The target is a cupin from Acidobacteriota, possibly a single domain of a larger protein. The binder is an antibody Fv that meets it along exposed β-strands and their adjoining loops.

Target sequence: MTLIRLAAQSKPEMTRVPQFENDRAVSWKSVIPPHTESTLHRHDRYRTVIGIVGGDLTTVSAVGRRTVTRYETGKAYWQEPMPPGETHKDVNDTSRTIELLVVEIKK

Starting binder: VH: QVQLQQPGAELVKPGASVKMSCKASGYTFTDYIMTWVKQRPGQGLEWIGDINFGNGATNYNEKFKSKATLTVDTSSSTAYMQLRSLTSEDSAVYYCAREDNGGDGYPDNEEYWGQGTSVTVSS VL: DIVLTQSPVSLAVSLGQRATISCRASESWGDITDGNLYWYQQKPGQAPKLLIYRVSNLESGIPARFSGSGSRTDFTLTIHPVEADDVATYYCQQGKYTTLTFGGGTKLEIK

The predicted pose of the binder on its target:
């Protein structure tokens, strides 16, 4: 039985590359390969999002409503906390990797 | 082309409930969102809530959580809204609107609207 | 909830001229230029009809004399040239989050 297990194919997955964290902010780079999606999540804090490798990122609400946001390379975007109870997931429906640098503000 | 069929009018008594339909005709894809909107006479548009037709997931305007219940029947391609504990403030036209998503990586928000159900609550 | 304030409440425009309708939001889209800000036309006794989606995209079947623009908190629907068929009430609508809201409406008349 032992050796006919197919090697697990490495699927591209959305990842967060840590940048820094201190008592004022936490930062990571989201690397979002083509045709990948996050889990449902929410953002409780103010944040700045910076396009490192820009692209059209889709967010999908809990009911499945899709919204596209165009992030330009080299541009910074200020984002407010989501309303209480709001969730979404991020989806890259494009053929290119998107990379977004996030700086989330603590208190 | 998708068309949404709503009953034209409902006359109801205070304190009662009413359940109205929104029936889709045309193609039968089930992964879409049905949105409900209220408009009182001479006034603007107000969002009530929405429902994913395929899985029944709902979002409600907090203002309407105790007033409205959204459901779907996939076998008949019909969405329903029930309004309860009716008062004169509920007299309005109620629209359903269908939002279809595109398949090409950009949302292709084709929207289709019913012609509305006029609900009159009279004592 | 995001409040959308439309101005003017009504306007009268001569045939062939330009109509400009403003929508101001209580929360900014920042530098995002293709947010969920929509424009609808509604004639008496009829359902709303989508004109513009995501700030500036013209819906299929809508004449090119309708256009949308704006960013951050300030958005504009422009009709040029105005035709008699354009007599209606116009609404902006936002879908930035789960709770959708509409502006109060702007009536367009021909003078």
């Amino acid at each position: 039985m032992t050796l006919i297990r197919l090697a697990a194919q490495s699927k591209p997955e959305m990842t967060r590359v840590p940048q820094f964290e201190n008592d004022r902010a936490v930062s990571w780079k989201s690397v979002i390969p083509p045709h990948t999606e996050s889990t449902l999540h929410r953002h409780d804090r103010y944040r700045t999002v910076i396009g490192i490798v820009g692209g059209d990122l889709t967010t999908v609400s809990a009911v499945g409503r899709r919204t596209v946001t165009r992030y330009e390379t080299g541009k910074a975007y200020w984002q407010e906390p989501m309303p209480p109870g709001e969730t979404h997931k991020d989806v890259n429906d494009t053929s290119r990797t998107i990379e977004l640098l996030v700086v989330e503000i603590k208190k | 082309q998708v068309q949404l069929q709503q009953p034209g009018a409902e006359l109801v008594k205070p304190g009662a409930s009413v359940k109205m339909s929104c029936k889709a005709s045309g193609y039968t894809f089930t992964d879409y969102i049905m949105t409900w909107v209220k408009q009182r006479p001479g006034q603007g548009l107000e969002w009530i809530g929405d429902i994913n037709f395929g899985n029944g997931a709902t979002n409600y305007n907090e203002k309407f959580k105790s007033k409205a219940t959204l459901t779907v029947d996939t076998s008949s391609s019909t969405a329903y809204m029930q309004l309860r504990s009716l008062t004169s403030e509920d007299s309005a036209v109620y629209y359903c609107a269908r939002e279809d998503n595109g398949g090409d990586g950009y949302p292709d928000n084709e929207e289709y609207w019913g012609q509305g159900t006029s609900v009159t609550v009279s004592s | 909830d995001i409040v959308l304030t439309q101005s003017p409440v009504s306007l009268a425009v001569s045939l062939g001229q330009r109509a400009t309708i403003s929508c101001r939001a209580s929360e900014s889209w920042g530098d995002i230029t293709d947010g969920n800000l929509y424009w609808y036309q509604q004639k008496p006794g009829q359902a709303p009809k989508l004109l513009i989606y995501r700030v500036s995209n013209l819906e299929s079947g809508i004449p090119a004399r309708f256009s949308g623009s704006g960013s951050r908190t300030d958005f504009t629907l422009t009709i040029h040239p105005v035709e008699a068929d354009d007599v209606a009430t116009y609404y902006c609508q936002q879908g930035k989050y789960t709770t959708l809201t509409f502006g109060g409406g702007t009536k367009l008349e021909i003078k």

The effect of each change is inferred from modelling, so structures and outcomes alike are computed, not measured. Binder residues are marked VH or VL and numbered sequentially along each chain, without an antibody numbering scheme. Each trial is compared with the parent sequence, meaning the best design up to that point.

## Trial 1: VH 101

What happens when VH N101→V replaces a polar amide in CDR-H3 with a small hydrophobic branch?

Prediction: The change is predicted to be harmless but no real help, and the parent sequence stays. The asparagine only grazes target G64 and R66, and the valine grazes just G64. With so little contact, there appears to be little to gain or lose by this swap.

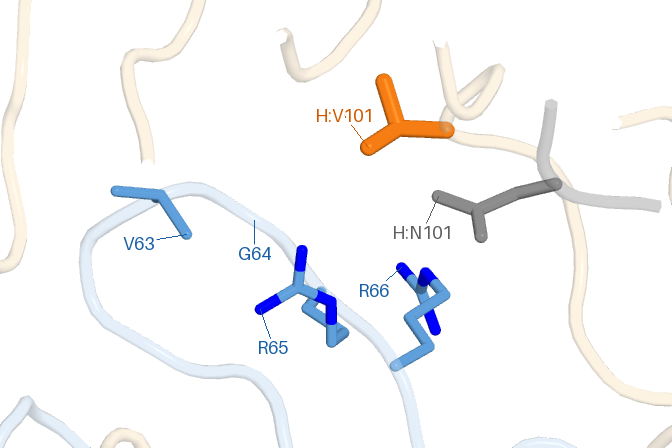
VH N101→V beside target V63, G64, R65 and R66, with the old side chain gray, the new one orange and target residues blue. Dashes in these pictures mark polar contacts in a single prediction; the discussion ignores those that don't recur across predictions.

## Trial 2: VH 57 and VL 100

How does the design fare with VH A57→I in CDR-H2 and VL L100→Q in CDR-L3?

Prediction: It is predicted to bind better, and both changes are carried forward. Like the alanine before it, VH I57 rests against target V63, but it offers that valine more nonpolar surface. VL 100 lies at the fringe of target R65 before and after, where a polar glutamine may be a more suitable neighbor for the charge. The binder also shifts on the target and VH N59 leaves V63, so the gain cannot be assigned to either change.

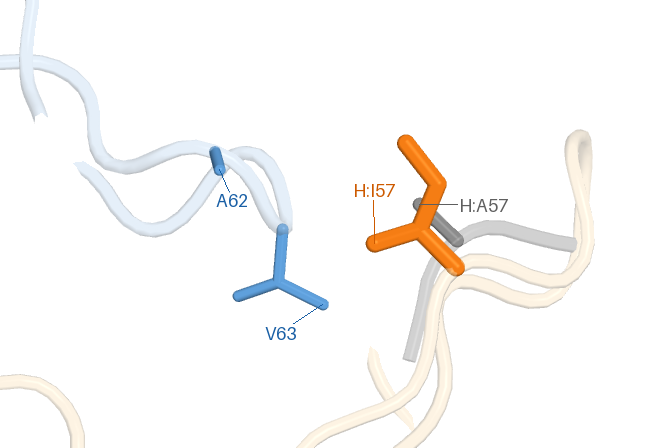
VH A57→I with target A62 and V63.

## Trial 3: VH 33 and VL 31

What follows from combining VH I33→L in CDR-H1 with VL D31→F in CDR-L1?

Prediction: The pair is computed to be strongly unfavorable and is dropped. In the parent sequence, VH I33 lies against target R65, while VL D31 makes a backbone hydrogen bond with target K75 and touches K75 and Y77. The variant has no reliable placement on the target. Leucine branches differently from isoleucine, and phenylalanine replaces an acid near a lysine with a bulky ring. Either could spoil the fit.

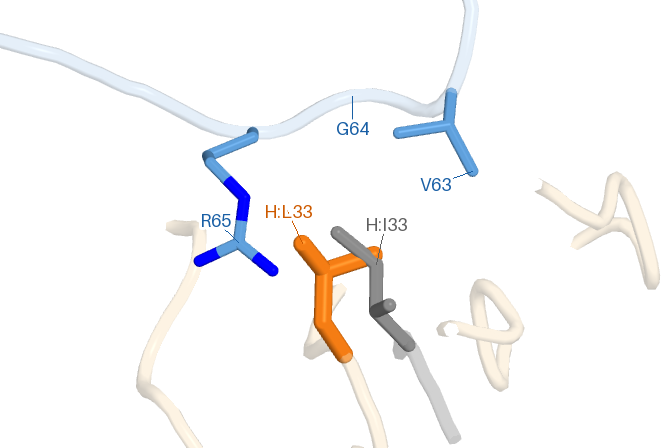
VH I33→L with target V63, G64 and R65.

## Trial 4: VL 33 and VL 35

Within CDR-L1, what is the effect of VL T33→G together with VL G35→L?

Prediction: This variant is predicted to bind better and becomes the parent sequence. Neither original residue holds a steady contact with the target. Now VL G33 pairs its backbone with that of target R70, and VL L35 does the same with target V68 while laying its side chain against V68 and R70.

The loop seems to settle along the target strand, with the leucine covering a valine and probably the nonpolar stem of an arginine. Elsewhere, VL R54 gains contact with target V68 and VH I57 with target A62. Some contacts are given up: VH P107 with target R66, VL E27 with target E80, and VL I32 with target T69.

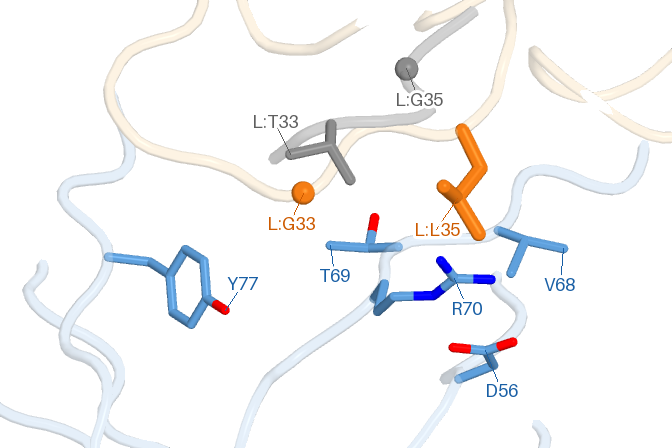
VL G35→L and VL T33→G with target D56, V68, T69, R70 and Y77.

## Trial 5: VH 102 and VL 95

What happens when two glycines are replaced, by VH G102→Y in CDR-H3 and VL G95→P in CDR-L3?

Prediction: Binding is predicted to be much worse, so the parent sequence is kept. VH G102 only brushes target R66, and VL G95 only brushes target T67, yet the variant finds no dependable binding position. Glycine can matter for the room it leaves and the backbone shapes it allows. A large ring or a rigid proline could remove those freedoms, though the trial does not show which is responsible.

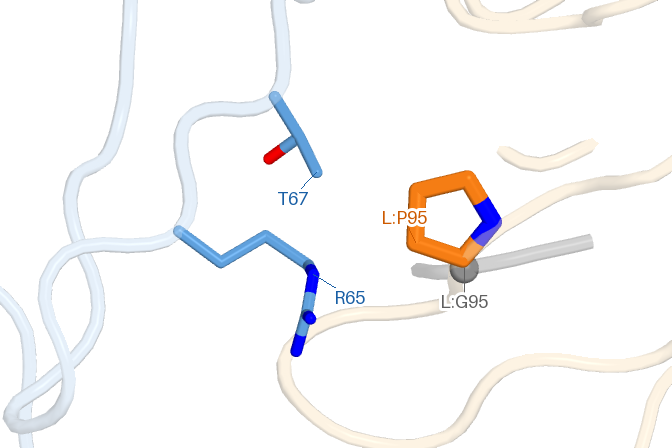
VL G95→P with target R65 and T67.

## Trial 6: VL 32

What does removing a CDR-L1 side chain through VL I32→G do?

Prediction: The change is predicted to be helpful and is carried forward. The isoleucine presses against target Q79, whereas the glycine only skims target Y77, W78 and Q79. VH P107 also regains contact with target R66. Since this change is made alone, it earns the credit, even though it gives up direct packing. A plausible reason is that a smaller, more flexible residue lets the loop lie more comfortably against the strand.

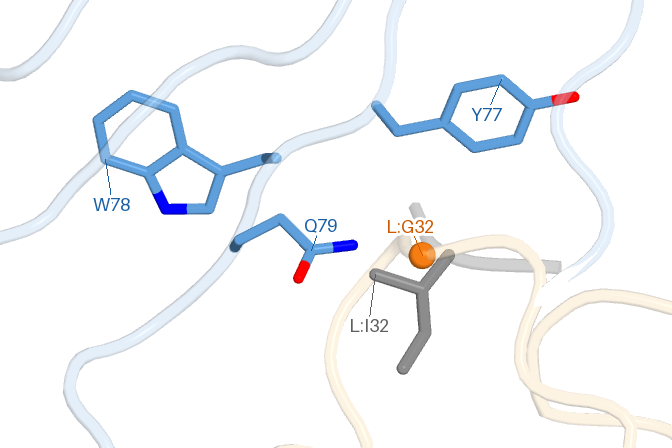
VL I32→G with target Y77, W78 and Q79.

## Trial 7: VH 101 and VL 34

How do VH N101→T in CDR-H3 and VL D34→N in CDR-L1 affect the design?

Prediction: Together they are computed to be favorable, and both enter the parent sequence. VH T101 keeps the asparagine's faint contact with target G64 and R66. VL 34 goes from grazing target V68 and T69 to grazing only V68, and VH P107 loses its contact with R66 again. These contacts do not explain the gain. Removing a negative charge from CDR-L1 might contribute, but that change is not tested alone.

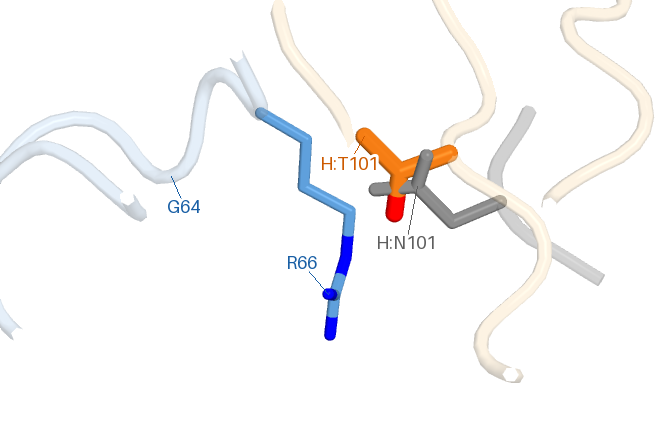
VH N101→T with target G64 and R66.

## Trial 8: VL 33 and VL 95

What comes of VL G33→N in CDR-L1 combined with VL G95→F in CDR-L3?

Prediction: The variant is predicted to bind much worse and is set aside. VL N33 retains the backbone bond to target R70 and adds packing against it. VL 95, formerly in light contact with target T67, now puts a ring against target R65, and VH N59 returns to target V63. Added contact is therefore no guarantee of improvement. The new bulk may strain a loop or crowd R65, which forms salt bridges with VH D50 and VH E99.

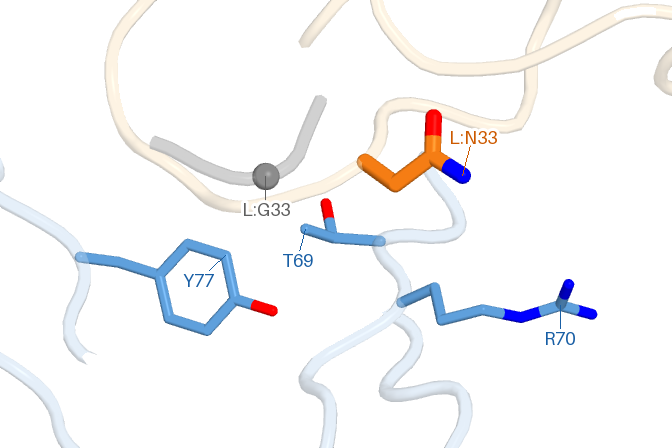
VL G33→N with target T69, R70 and Y77.

## Trial 9: VH 52 and VH 57

In CDR-H2, what is the result of VH N52→L with VH I57→E?

Prediction: These changes are predicted to be very harmful, and neither is kept. In the parent sequence, VH N52 touches target V63 and hydrogen bonds to its backbone, while VH I57 covers target A62 and V63. The variant cannot be placed with confidence. A leucine side chain cannot make that hydrogen bond, and glutamate brings a charge to a nonpolar patch, so both are plausible causes.

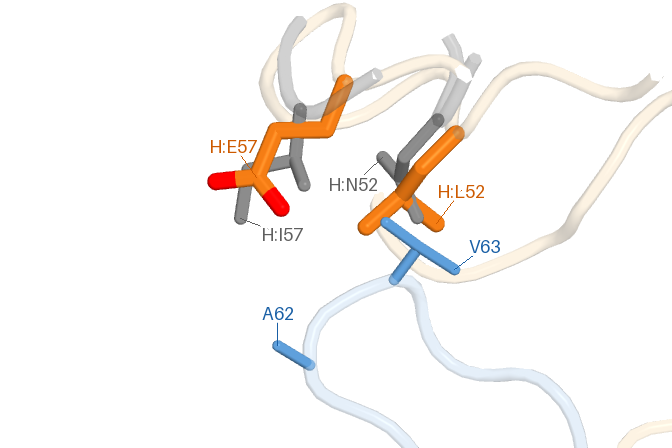
VH N52→L and VH I57→E with target A62 and V63.

## Trial 10: VL 35 and VL 97

What happens if VL L35→G restores the original CDR-L1 glycine while VL Y97→P alters CDR-L3?

Prediction: The combination is computed to be highly unfavorable, leaving the parent sequence in place. Before the changes, VL L35 lies against target V68 and R70 and bonds to the V68 backbone, and VL Y97 rests on target M82 and P83. Afterwards, no trustworthy arrangement of the complex emerges. Removing packing surface at two separate places probably costs too much, and proline may also reshape CDR-L3.

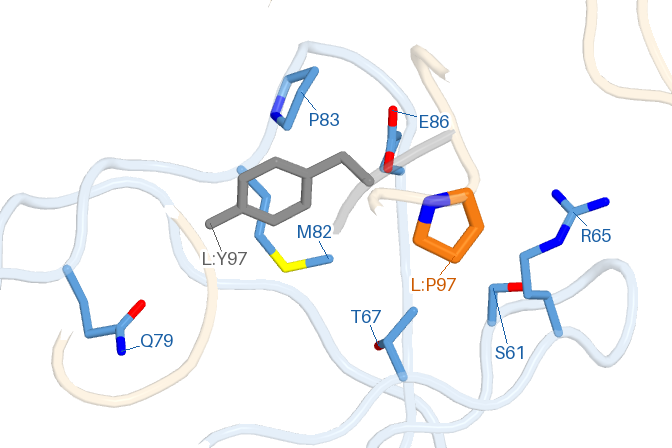
VL Y97→P, laid onto the parent sequence's pose, with target S61, R65, T67, Q79, M82, P83 and E86.

## Trial 11: VH 104 and VL 33

How does the binder respond to VH D104→Y in CDR-H3 and VL G33→L in CDR-L1?

Prediction: It is predicted to bind far worse, and the pair is discarded. VH D104 has no consistent target contact, and the tyrosine only brushes target E37, R66 and K89. VL L33 keeps the backbone bond to target R70 and adds packing on R70 and E72, but VL R54 loses its hydrogen bond to the target R66 backbone. As in trial 8, a side chain at VL 33 accompanies a large loss. This suggests that glycine suits the position, although both trials include a second change.

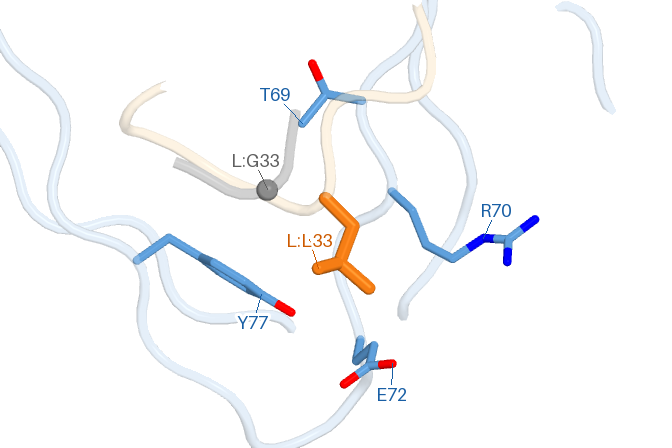
VL G33→L with target T69, R70, E72 and Y77.

## Trial 12: VL 35

What does an acidic side chain, introduced by VL L35→E, do in CDR-L1?

Prediction: On its own, this change is predicted to be severely harmful, and the leucine stays. The glutamate holds no steady contact, losing both the packing on target V68 and R70 and the backbone bond to V68. Hydrogen bonds from VL G33, VL N36 and VL R54 to the backbone of target R70, V68 and R66, respectively, vanish as well. A new contact between VL Y97 and target E86 does not compensate.

One might expect glutamate to pair with R70, but the leucine's nonpolar surface appears to be what steadies the loop along this strand. The nearby target D56 may also discourage an acid.

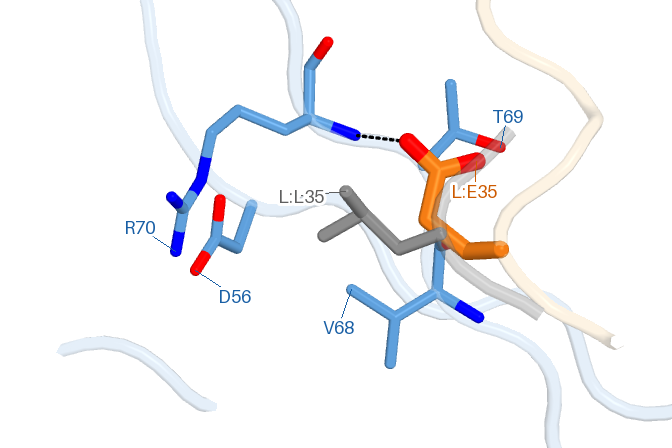
VL L35→E with target D56, V68, T69 and R70.

## Trial 13: VL 32 and VL 54

What is the effect of VL G32→V in CDR-L1 alongside VL R54→Y in CDR-L2?

Prediction: Much worse binding is predicted, so neither change is adopted. In the current parent sequence, VL G32 makes a backbone hydrogen bond to target Q79, which the valine trades for packing on target Y77. VL Y54 still touches target V68 but lacks the arginine's hydrogen bond to the target R66 backbone. Both changes thus sacrifice a polar link. The result fits the preference for glycine over a branched residue at VL 32 in trial 6, without isolating it.

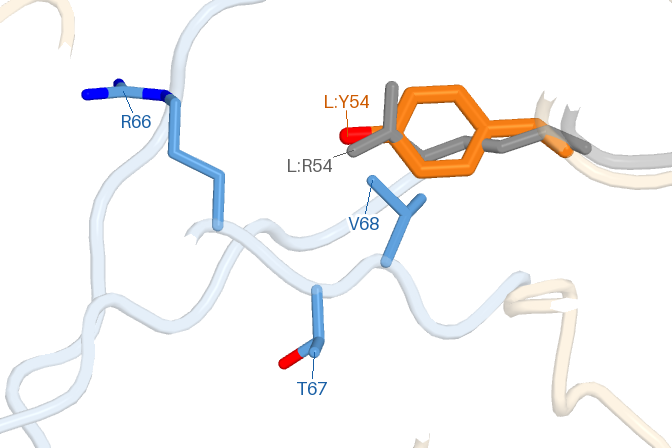
VL R54→Y with target R66, T67 and V68.

## Trial 14: VH 50

What happens when VH D50→N removes a CDR-H2 charge while keeping nearly the same shape?

Prediction: The change is computed to be unfavorable, and the parent sequence stands. The aspartate forms a salt bridge with target R65, whereas the asparagine merely grazes R65 and V63. VH T35 also loses its hydrogen bond to R65, and a new bond from the VL G95 backbone does not make up for this. The negative charge seems to help hold the arginine among its partners.

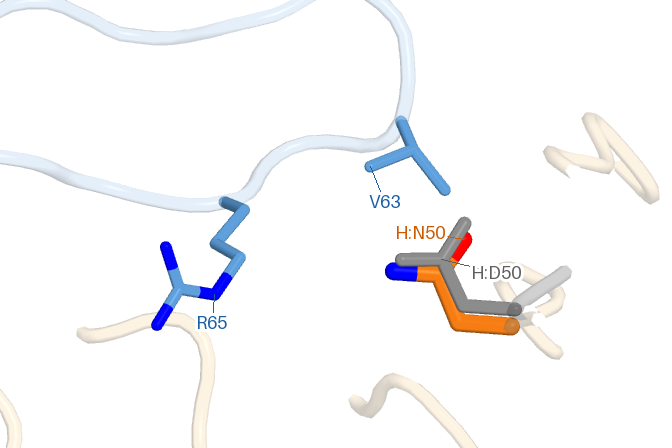
VH D50→N with target V63 and R65.

## Trial 15: VH 52 and VL 95

How do VH N52→D in CDR-H2 and VL G95→T in CDR-L3 fare together?

Prediction: The variant is predicted to bind much worse and is not retained. VH D52 still touches target V63 but no longer bonds to its backbone, perhaps because aspartate lacks the amide's hydrogen bond donor. VL T95 lightly touches target R65 as well as T67. Also lost are the packing of VH I33 on target G64, the packing of VL Q100 on R65, and the VL R54 bond to the target R66 backbone. Either change could be responsible, since both positions also feature in earlier unfavorable pairs.

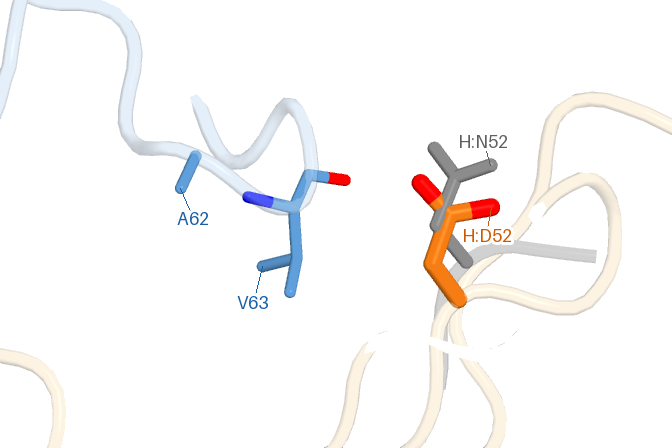
VH N52→D with target A62 and V63.

## Trial 16: VL 96

What results from VL K96→L, which makes a charged CDR-L3 residue nonpolar?

Prediction: The change is predicted to be very harmful, so the lysine remains. Both side chains make only slight contact with target T67, and the contacts offer no explanation. The lysine might support the loop's shape or the local charge balance.

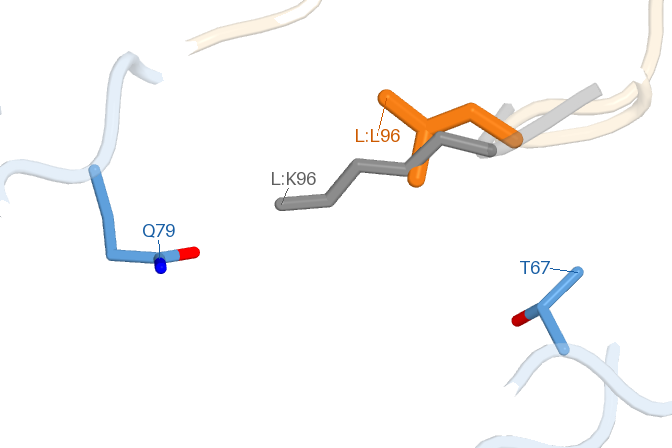
VL K96→L with target T67 and Q79.

## The resulting design

The best design is the one from trial 7. It carries VH A57→I and N101→T, together with VL I32→G, T33→G, D34→N, G35→L and L100→Q. It is predicted to bind far better than the starting design, and its interface is modelled with confidence.

Final binder: VH: QVQLQQPGAELVKPGASVKMSCKASGYTFTDYIMTWVKQRPGQGLEWIGDINFGNGITNYNEKFKSKATLTVDTSSSTAYMQLRSLTSEDSAVYYCAREDTGGDGYPDNEEYWGQGTSVTVSS VL: DIVLTQSPVSLAVSLGQRATISCRASESWGDGGNLNLYWYQQKPGQAPKLLIYRVSNLESGIPARFSGSGSRTDFTLTIHPVEADDVATYYCQQGKYTTQTFGGGTKLEIK

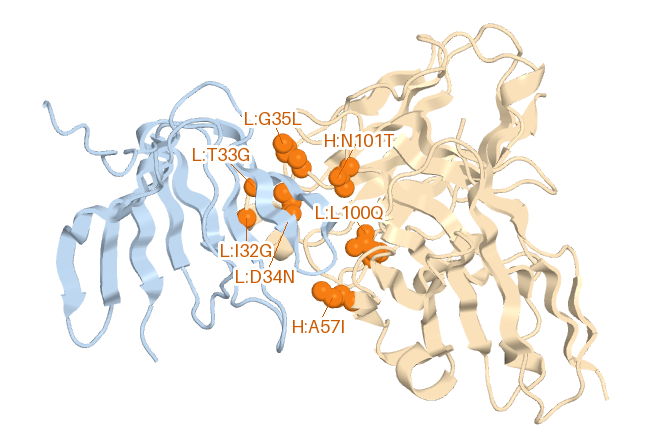
The whole final complex, with the target pale blue, the binder pale orange and the side chains that differ from the start as orange spheres.

## What this target wants

The predictions favor an acidic, polar surround for target R65, with salt bridges from VH D50 and VH E99, a hydrogen bond from VH T35, and VH I33 and VL Q100 packed alongside. At target A62 and V63, they favor nonpolar cover from VH I57 and an amide at VH 52 that bonds to the V63 backbone.

Along target R66 to R70, they favor hydrogen bonds to the strand's backbone from VL G33, L35, N36 and R54, with a hydrophobic side chain at VL 35 covering target V68 and R70. Glycine at VL 32 suits the approach to the W78 and Q79 stretch of the target, where the backbones of VL D31 and G32 form hydrogen bonds. In CDR-L3, the favored design keeps the ring of VL Y97 on target M82 and P83, and VL T98 hydrogen bonded to target E86.

The clearest things to avoid, each predicted from a single change, are an acid at VL 35, loss of the charge at VH 50, leucine in place of VL K96, and isoleucine at VL 32. The predictions also lean against replacing VL G33, VL G95 or VH N52, although that evidence comes only from paired changes.